Near the C-terminal end of this target lies an aspartate that a binder can grip in two ways: through its negative charge, and through hydrogen bonds to a loop laid against it. It sits on a helix whose exposed face mixes acidic residues with greasy ones. The target is a thioredoxin-like fold domain-containing protein from an unclassified Candidatus Bathyarchaeota archaeon. The binder is a nanobody, a single antibody domain that makes contact through loops called CDRs.

Target sequence: MIKIEYFHNPVCPYCPAAKRLLTKVIEGLNDIKLIDVNTYTEEGITRGTSLNLMAVPAIAINGVVKLTGWPFEAEDLLAYIDEAREK

Starting nanobody sequence: QVQLQESGGGLVQAGGSLRLSCAASGTIANINSMGWYRQAPGKERELVASILSNGIPFYADSVKGRFTISRDNAKNTVYLQMNSLKPEDTAVYYCAVSRRLFLRTVSSVAYWGQGTQVTVSS

Predicted structure:
Amino acid sequence: MIKIEYFHNPVCPYCPAAKRLLTKVIEGLNDIKLIDVNTYTEEGITRGTSLNLMAVPAIAINGVVKLTGWPFEAEDLLAYIDEAREK
Amino acid sequence: QVQLQESGGGLVQAGGSLRLSCAASGTIANINSMGWYRQAPGKERELVASILSNGIPFYADSVKGRFTISRDNAKNTVYLQMNSLKPEDTAVYYCAVSRRLFLRTVSSVAYWGQGTQVTVSS
């Protein structure tokens, strides 16, 4: 099971586009747990701070930030998932 | 072991179209992506297009807008529709399958087809 944390907030103009891309990429993958992290919540701010997150949208995979700031490429997400499957 | 059966190559005039097919059989569990590479004489084998089991396609920049990859999961078959063909598309086209989601390099490929010649005359 690969944990993907998607970091966003309500004022982020590119976060909806990032979410759409992420959802499309992981469609049909049965080893993904997707967690929305809203950085405008106490829990979300705490989690982002613990990862030294500097911008949204951002993607962390198994607790490691892989992408920050839009745009993202589907190819990079897939490559990071392949990496996570191999440990 | 996986067997790949390719078809659809041939000779065509520039501006024409061809449709390639590749059917996979055998121990095909854990195949996550299928695609096509090509190799022109004196050049390295390069990715043309790939497609995931969920239908997400990827294309080399040189073929975007002209080629369309598609997949029939029930038949474990991948198709490459090649339109607006150019002489620089002339190559041996190889079907490829991988356990990886993203096919980037030849080292990612688990099994290769025998190849089918595509020749585009001007």

Both chains are numbered sequentially from their first residue. The aspartate is target D82. Around it on the same helix lie E75, L78, A79, I81, R85 and E86; K24, V25, E27 and L29 form a neighboring patch. In the starting nanobody, CDR3 covers D82 and CDR2 covers L78 and the patch.

All the structures here, and all the verdicts of better, worse or unchanged, are calculated, not measured at the bench. Each mutant is compared with the parent sequence, meaning the best design so far.

## Mutant 1: positions 52 and 54

How does the nanobody respond to L to I at position 52 together with N to R at position 54? Both are in CDR2. L52 rests against target L78, and the N54 side chain hydrogen-bonds to the backbone of target E27.

Result: The predicted effect is negative, and the parent sequence stays. The model finds no reliable placement for either new side chain. Arginine is much larger than asparagine and may not fit the role of N54, but the two changes are not separated.

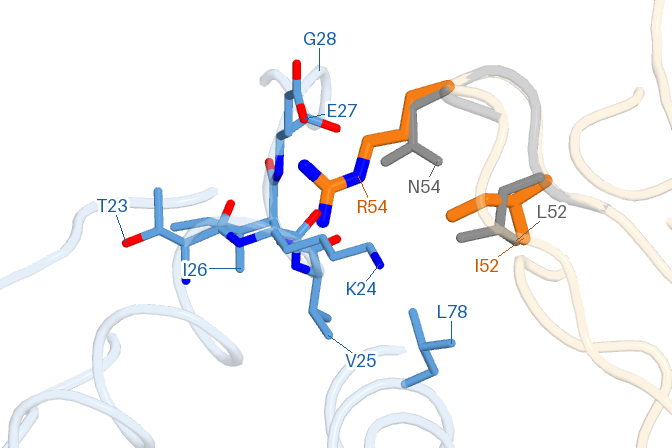
The changes N54R and L52I, modelled on the earlier design's pose near target residues K24, V25, E27 and L78, with the old side chains gray, the new ones orange and the target blue. Throughout, dashed lines are the polar contacts of just the one model drawn; the text goes by what most predictions agree on, which may be fewer bonds.

## Mutant 2: positions 52, 54 and 101

What follows from L to Y at 52, N to D at 54 and L to A at 101? L52 and N54 act as before. L101, in CDR3, nestles among target L29, L78, I81 and D82, and its backbone hydrogen-bonds to D82.

Result: This is a poorer predicted binder, so the parent sequence is kept. None of the three positions is placed with confidence. Alanine offers far less greasy surface than leucine, which could cost contact, though any of the changes may be responsible.

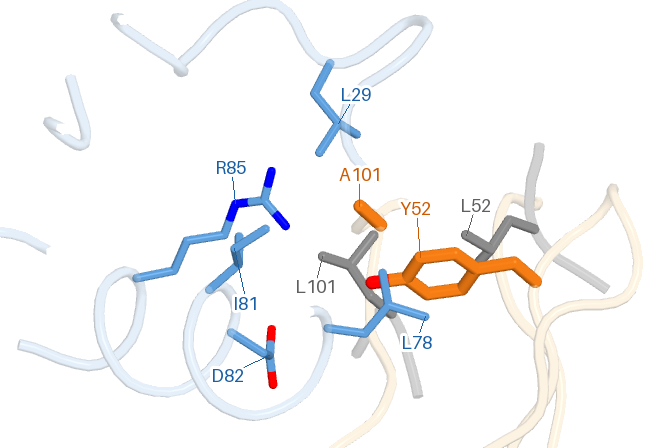
The changes L101A and L52Y near target residues L29, L78, I81, D82 and R85.

## Mutant 3: positions 32 and 100

Can the interface do with N to S at 32 and R to I at 100? N32, in CDR1, only grazes target R85. R100, in CDR3, lies against D82 and forms salt bridges with target D82 and E86.

Result: The mutant is predicted to impair binding and is dropped. Neither new residue has a dependable pose. Isoleucine has no charge to offer two acids, which probably matters, although the change at 32 comes along with it.

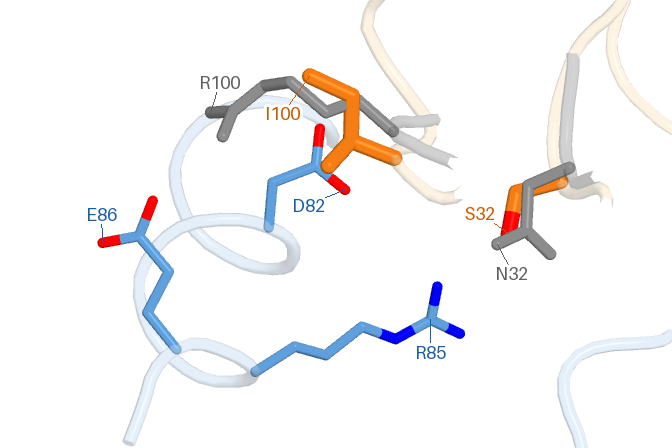
The changes R100I and N32S near target residues D82, R85 and E86.

## Mutant 4: position 101

Here one change stands alone: L to H at position 101. How does histidine do where leucine touches target L29, L78, I81 and D82 and bonds to D82 through its backbone?

Result: Predicted affinity decreases, and the parent sequence is unchanged. The histidine has no trustworthy position in the model. A likely reason is that a more polar ring suits this largely greasy pocket less well than leucine.

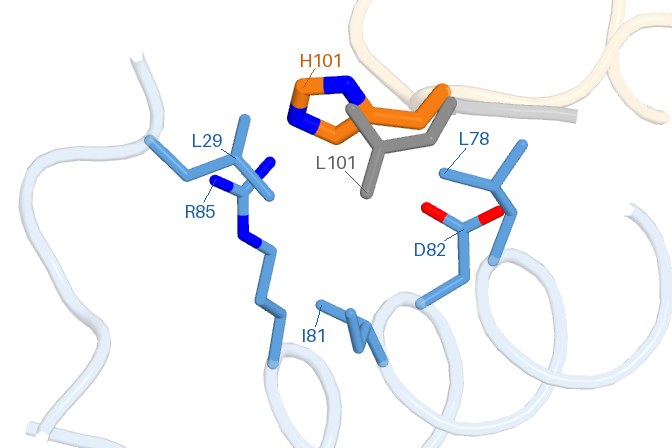
The change L101H, modelled on the earlier design's pose near target residues L29, L78, I81, D82 and R85.

## Mutant 5: positions 56 and 58

What do I to L at 56 and F to I at 58 do, both in CDR2? I56 covers target K24 and V25. F58 spreads over A74, E75 and L78.

Result: The pair is predicted to improve binding, and both changes carry forward. L56 still covers K24 and V25, while I58 touches only E75. F102, in CDR3, now reaches L78. Perhaps the smaller residue at 58 leaves room for it, but the pair is not tested apart.

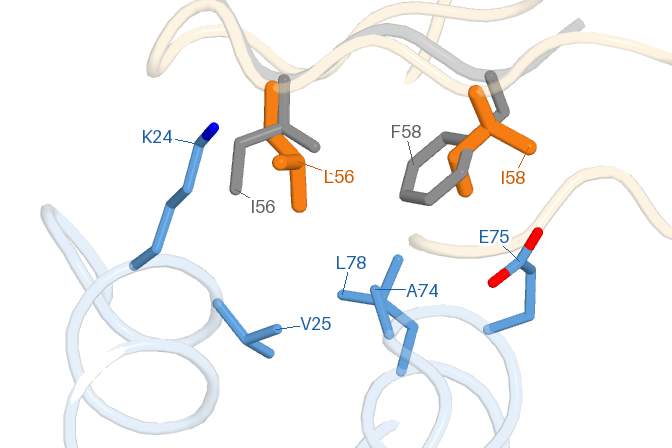
The changes I56L and F58I near target residues K24, V25, A74, E75 and L78.

## Mutant 6: position 102

What does F to R at position 102 do by itself? In the current parent sequence, F102 lies on target E75 and L78, and its backbone hydrogen-bonds to D82.

Result: The predicted effect is neutral, so the change is not adopted. R102 forms a salt bridge with E75, touches A79 and keeps the backbone bond to D82, but no longer rests on L78. L101 also gains contact with R85. The new charge pairing may roughly offset the lost greasy contact.

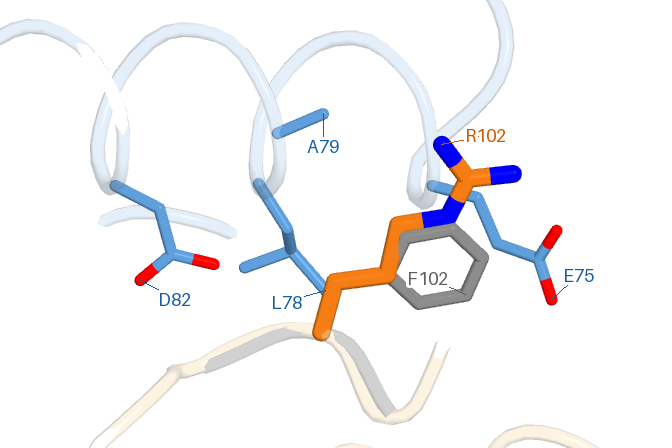
The change F102R near target residues E75, L78, A79 and D82.

## Mutant 7: positions 54, 101 and 102

Now N to I at 54, L to R at 101 and F to W at 102 arrive together. N54 bonds to the backbone of target E27 and touches that residue. L101 fills the pocket of L29, L78, I81 and D82, and F102 lies on E75 and L78. Does the parent sequence gain or lose?

Result: The modelled interaction gets much weaker, and all three changes are discarded. No new side chain is placed confidently. A charged arginine is probably a poor match for the greasy part of the pocket at 101, yet the blame cannot be divided.

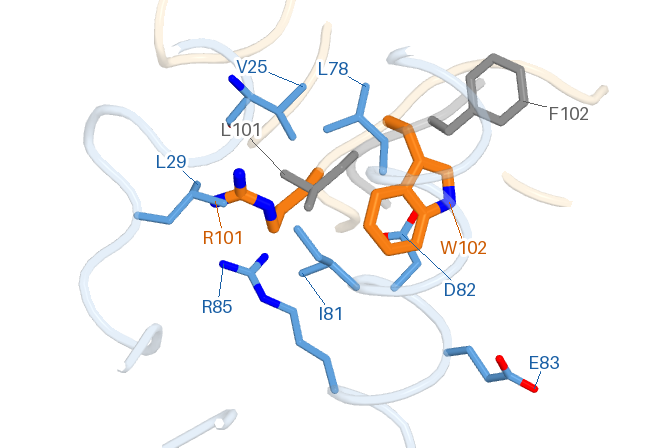
The changes L101R and F102W, modelled on the earlier design's pose near target residues V25, L29, L78, I81, D82 and R85.

## Mutant 8: positions 56, 102 and 105

What if L56 returns to I while F102 becomes R and T105 becomes K? L56 covers target K24 and V25, F102 touches E75 and L78 with a backbone bond to D82, and T105, in CDR3, has no steady target contact.

Result: This is a better predicted binder, and all three changes enter the parent sequence. I56 keeps its contacts. R102 pairs with E75, touches L78 and A79, and retains the D82 bond; K105 still touches nothing steadily. N54 adds a bond to the backbone of V25, L101 meets R85, and R104 reaches E75. Since F to R at 102 is neutral by itself, the gain seems to need the other changes.

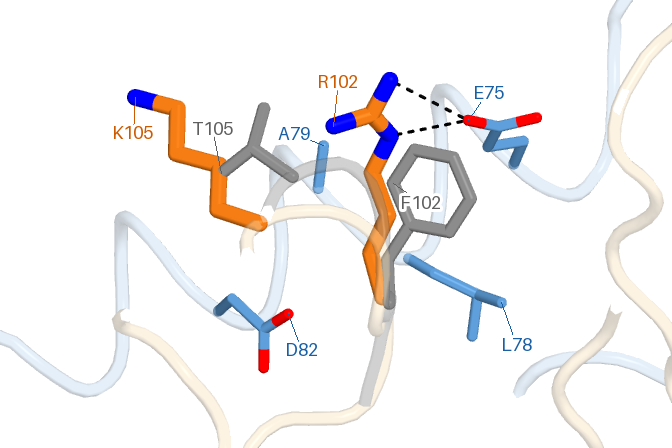
The changes F102R and T105K near target residues E75, L78, A79 and D82.

## Mutant 9: positions 56 and 101

How well do I to M at 56 and L to S at 101 serve? I56 covers target K24 and V25; L101 touches L29, L78, I81, D82 and R85 and bonds to D82 through its backbone.

Result: The predicted effect is strongly negative, and the parent sequence stands. Both new residues lack a confident pose. Serine is small and polar, so it probably fills the greasy pocket badly, though methionine may contribute.

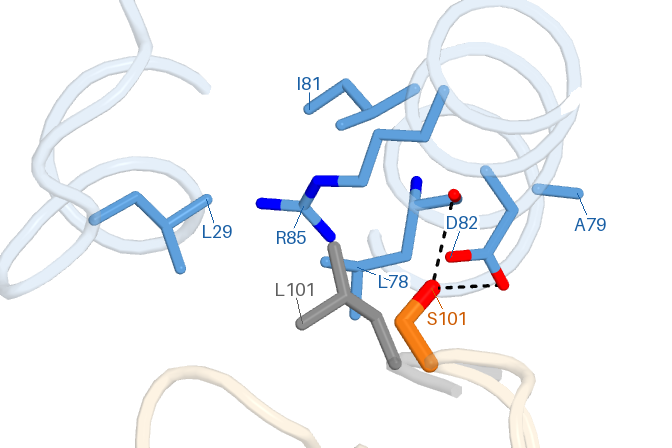
The change L101S near target residues L29, L78, I81, D82 and R85.

## Mutant 10: position 103

L103, in CDR3, has no steady contact with the target. Does it matter if it becomes I, a residue of the same size and similar greasiness?

Result: Predicted affinity decreases sharply, and L103 remains. The model no longer settles on a pose. Contacts do not explain this; L103 may support the shape of the loop.

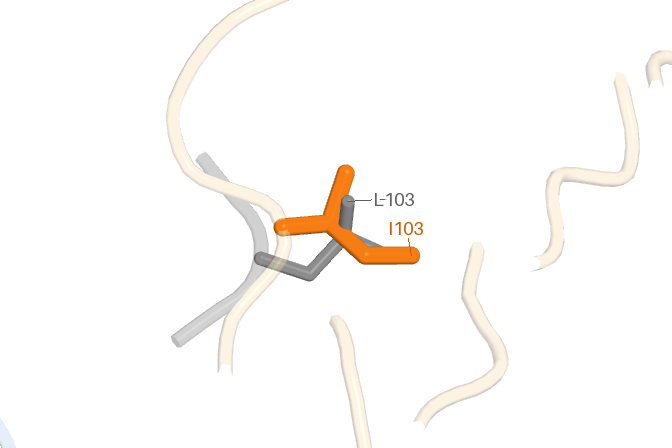
The change L103I, with no target residue close enough to be drawn.

## Mutant 11: position 108

S108, also in CDR3, likewise has no steady target contact. What happens when it alone changes to D?

Result: The mutant is predicted to improve binding, and D108 is carried forward. It still makes no steady contact, so the interface offers no explanation for the gain.

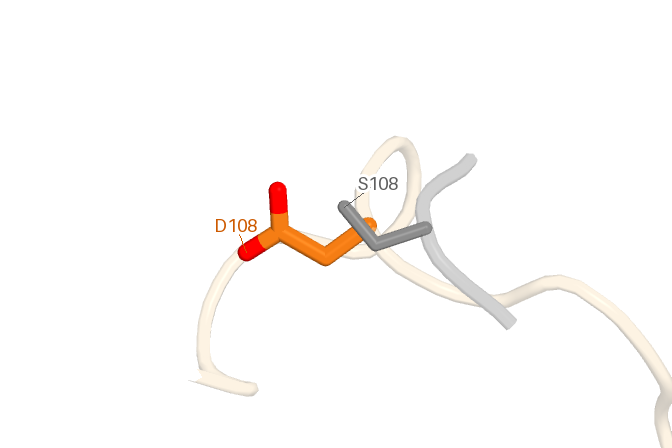
The change S108D, with no target residue close enough to be drawn.

## Mutant 12: position 52

L52 rests on target L78. What does L to T do here, with nothing else altered?

Result: The modelled interaction gets stronger, and T52 joins the parent sequence. T52 still touches L78, and I56 now does too. L101 gives up its side-chain contacts with D82 and R85 but keeps its backbone bond to D82. A smaller side chain may let I56 approach L78, though the contact changes pull both ways.

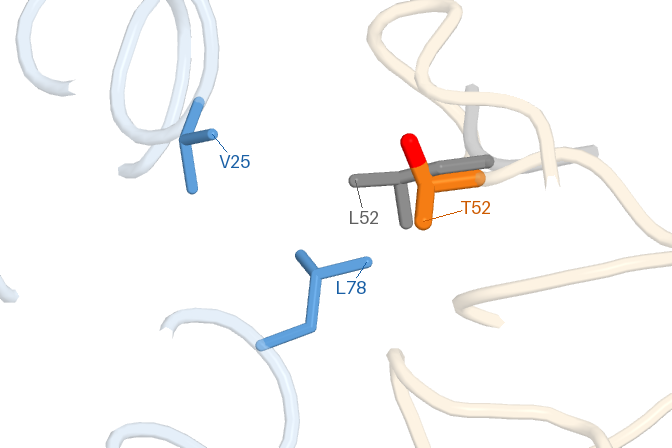
The change L52T near target residues V25 and L78.

## Mutant 13: positions 32, 58 and 104

Consider N to I at 32, I to K at 58 and R to K at 104. N32 merely brushes target R85, I58 touches E75, and R104 both touches E75 and forms a salt bridge with it. Is more or less binding expected?

Result: This is a far poorer predicted binder, and the parent sequence holds. K58 gains a salt bridge with E75, but K104 loses its own and hardly meets that residue. I56 leaves K24, and R102 leaves L78. The new charge pair apparently does not make up for these losses; which change causes them is unresolved.

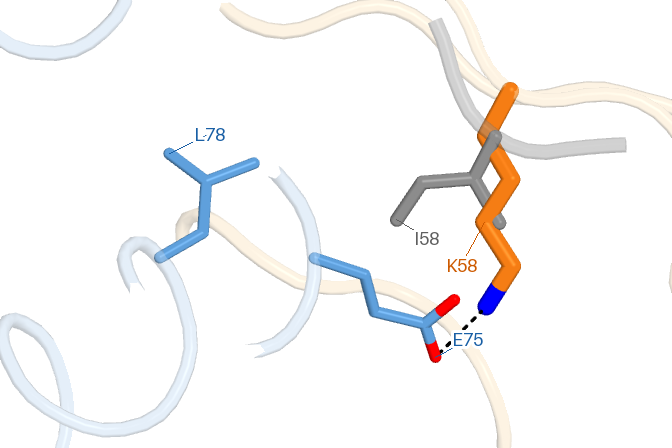
The change I58K near target residues E75 and L78.

## Mutant 14: positions 52, 56 and 102

What becomes of T to I at 52, I to Q at 56 and R to Y at 102? T52 touches target L78. I56 covers K24, V25 and L78. R102 lies on E75, L78 and A79, pairs with E75 and bonds to D82 through its backbone.

Result: The three together are predicted to impair binding badly, and none is kept. No confident pose emerges for them. Tyrosine cannot supply arginine's positive charge beside E75, a plausible but unisolated part of the loss.

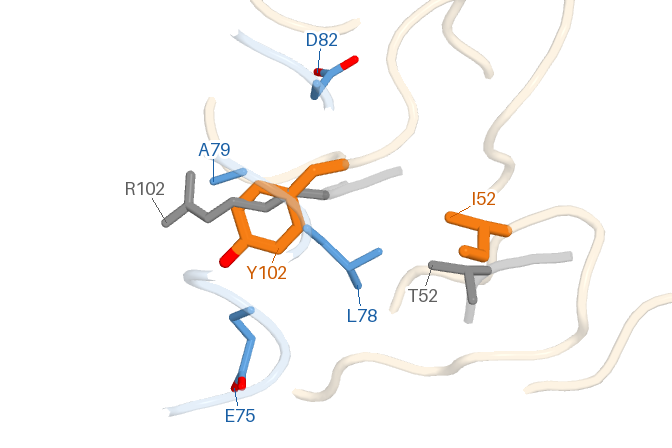
The changes R102Y and T52I near target residues E75, L78, A79 and D82.

## Mutant 15: positions 54 and 104

How do N to Y at 54 and R to K at 104 compare with the parent sequence? N54 bonds to the backbones of target V25 and E27, while R104 touches and pairs with E75.

Result: The predicted effect is negative, so both originals stay. Y54 bonds instead to the backbone of G28 and touches G28 and L29. K104 keeps the salt bridge but not the broader contact with E75. Trading N54's two bonds for one may cost more than the added contact returns.

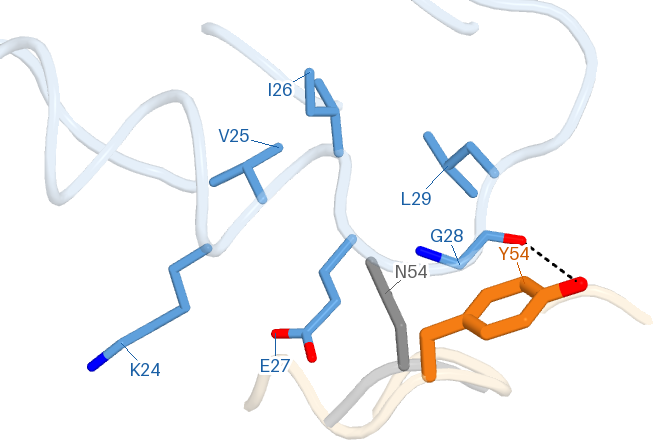
The change N54Y near target residues K24, V25, E27, G28 and L29.

## Mutant 16: positions 101 and 104

Take L to F at 101 and R to Q at 104. L101 touches target L29, L78 and I81 and has its backbone bond to D82; R104 touches E75 and pairs with it. Does a larger greasy residue at 101 help in this company?

Result: Predicted affinity falls by a large margin, and the parent sequence survives. F101 keeps the old contacts and adds D82 and R85, yet Q104 has no steady target contact. Losing a positive charge opposite E75 is a likely factor, but phenylalanine's share is unknown.

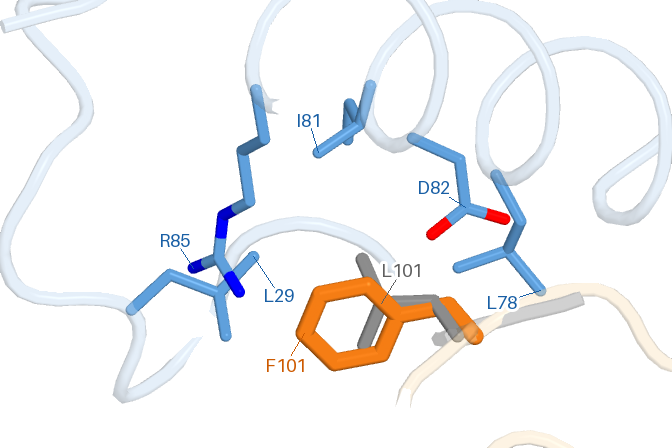
The change L101F near target residues L29, L78, I81, D82 and R85.

## The best design

The best design is the parent sequence left after mutant 12. It carries T52, I58, R102, K105 and D108, with I56 as at the start, and is predicted to bind far better than the starting nanobody.

Final nanobody sequence: QVQLQESGGGLVQAGGSLRLSCAASGTIANINSMGWYRQAPGKERELVASITSNGIPIYADSVKGRFTISRDNAKNTVYLQMNSLKPEDTAVYYCAVSRRLRLRKVSDVAYWGQGTQVTVSS

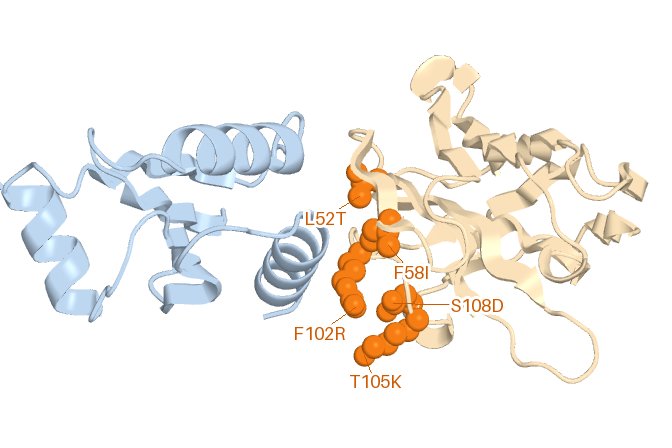
The whole final complex, with the target pale blue, the nanobody pale orange and the side chains that differ from the start shown as orange spheres.

## What this target wants from a binder

The predictions favor positive charge facing the acidic helix. R100 pairs with D82 and E86, while R102 and R104 pair with E75. Losing R100 or altering R104 appears only in losing mutants, always with other changes. At 102, arginine merely equals phenylalanine when tested alone; tryptophan and tyrosine appear only in losing groups.

Between those charges, the predictions favor leucine at 101, set among L29, L78 and I81, with its backbone bonded to D82. Histidine loses there by itself, and alanine, arginine, serine and phenylalanine lose in company.

In CDR2, a small threonine at 52 is favored over leucine against L78. Asparagine at 54 is worth keeping for its bonds to the backbones of V25 and E27: arginine, aspartate, isoleucine and tyrosine all sit in losing groups. Position 56 favors a branched greasy residue, isoleucine or leucine, over K24 and V25, while methionine and glutamine occur only in losses. Isoleucine at 58 belongs to a winning pair, but lysine there belongs to a losing trio despite its new salt bridge.

Residues away from the target count too. The predictions favor keeping L103 and placing aspartate at 108, for reasons the contacts do not show. What they advise against is polar or undersized residues at 101, and the assumption that one more contact or salt bridge must raise predicted affinity.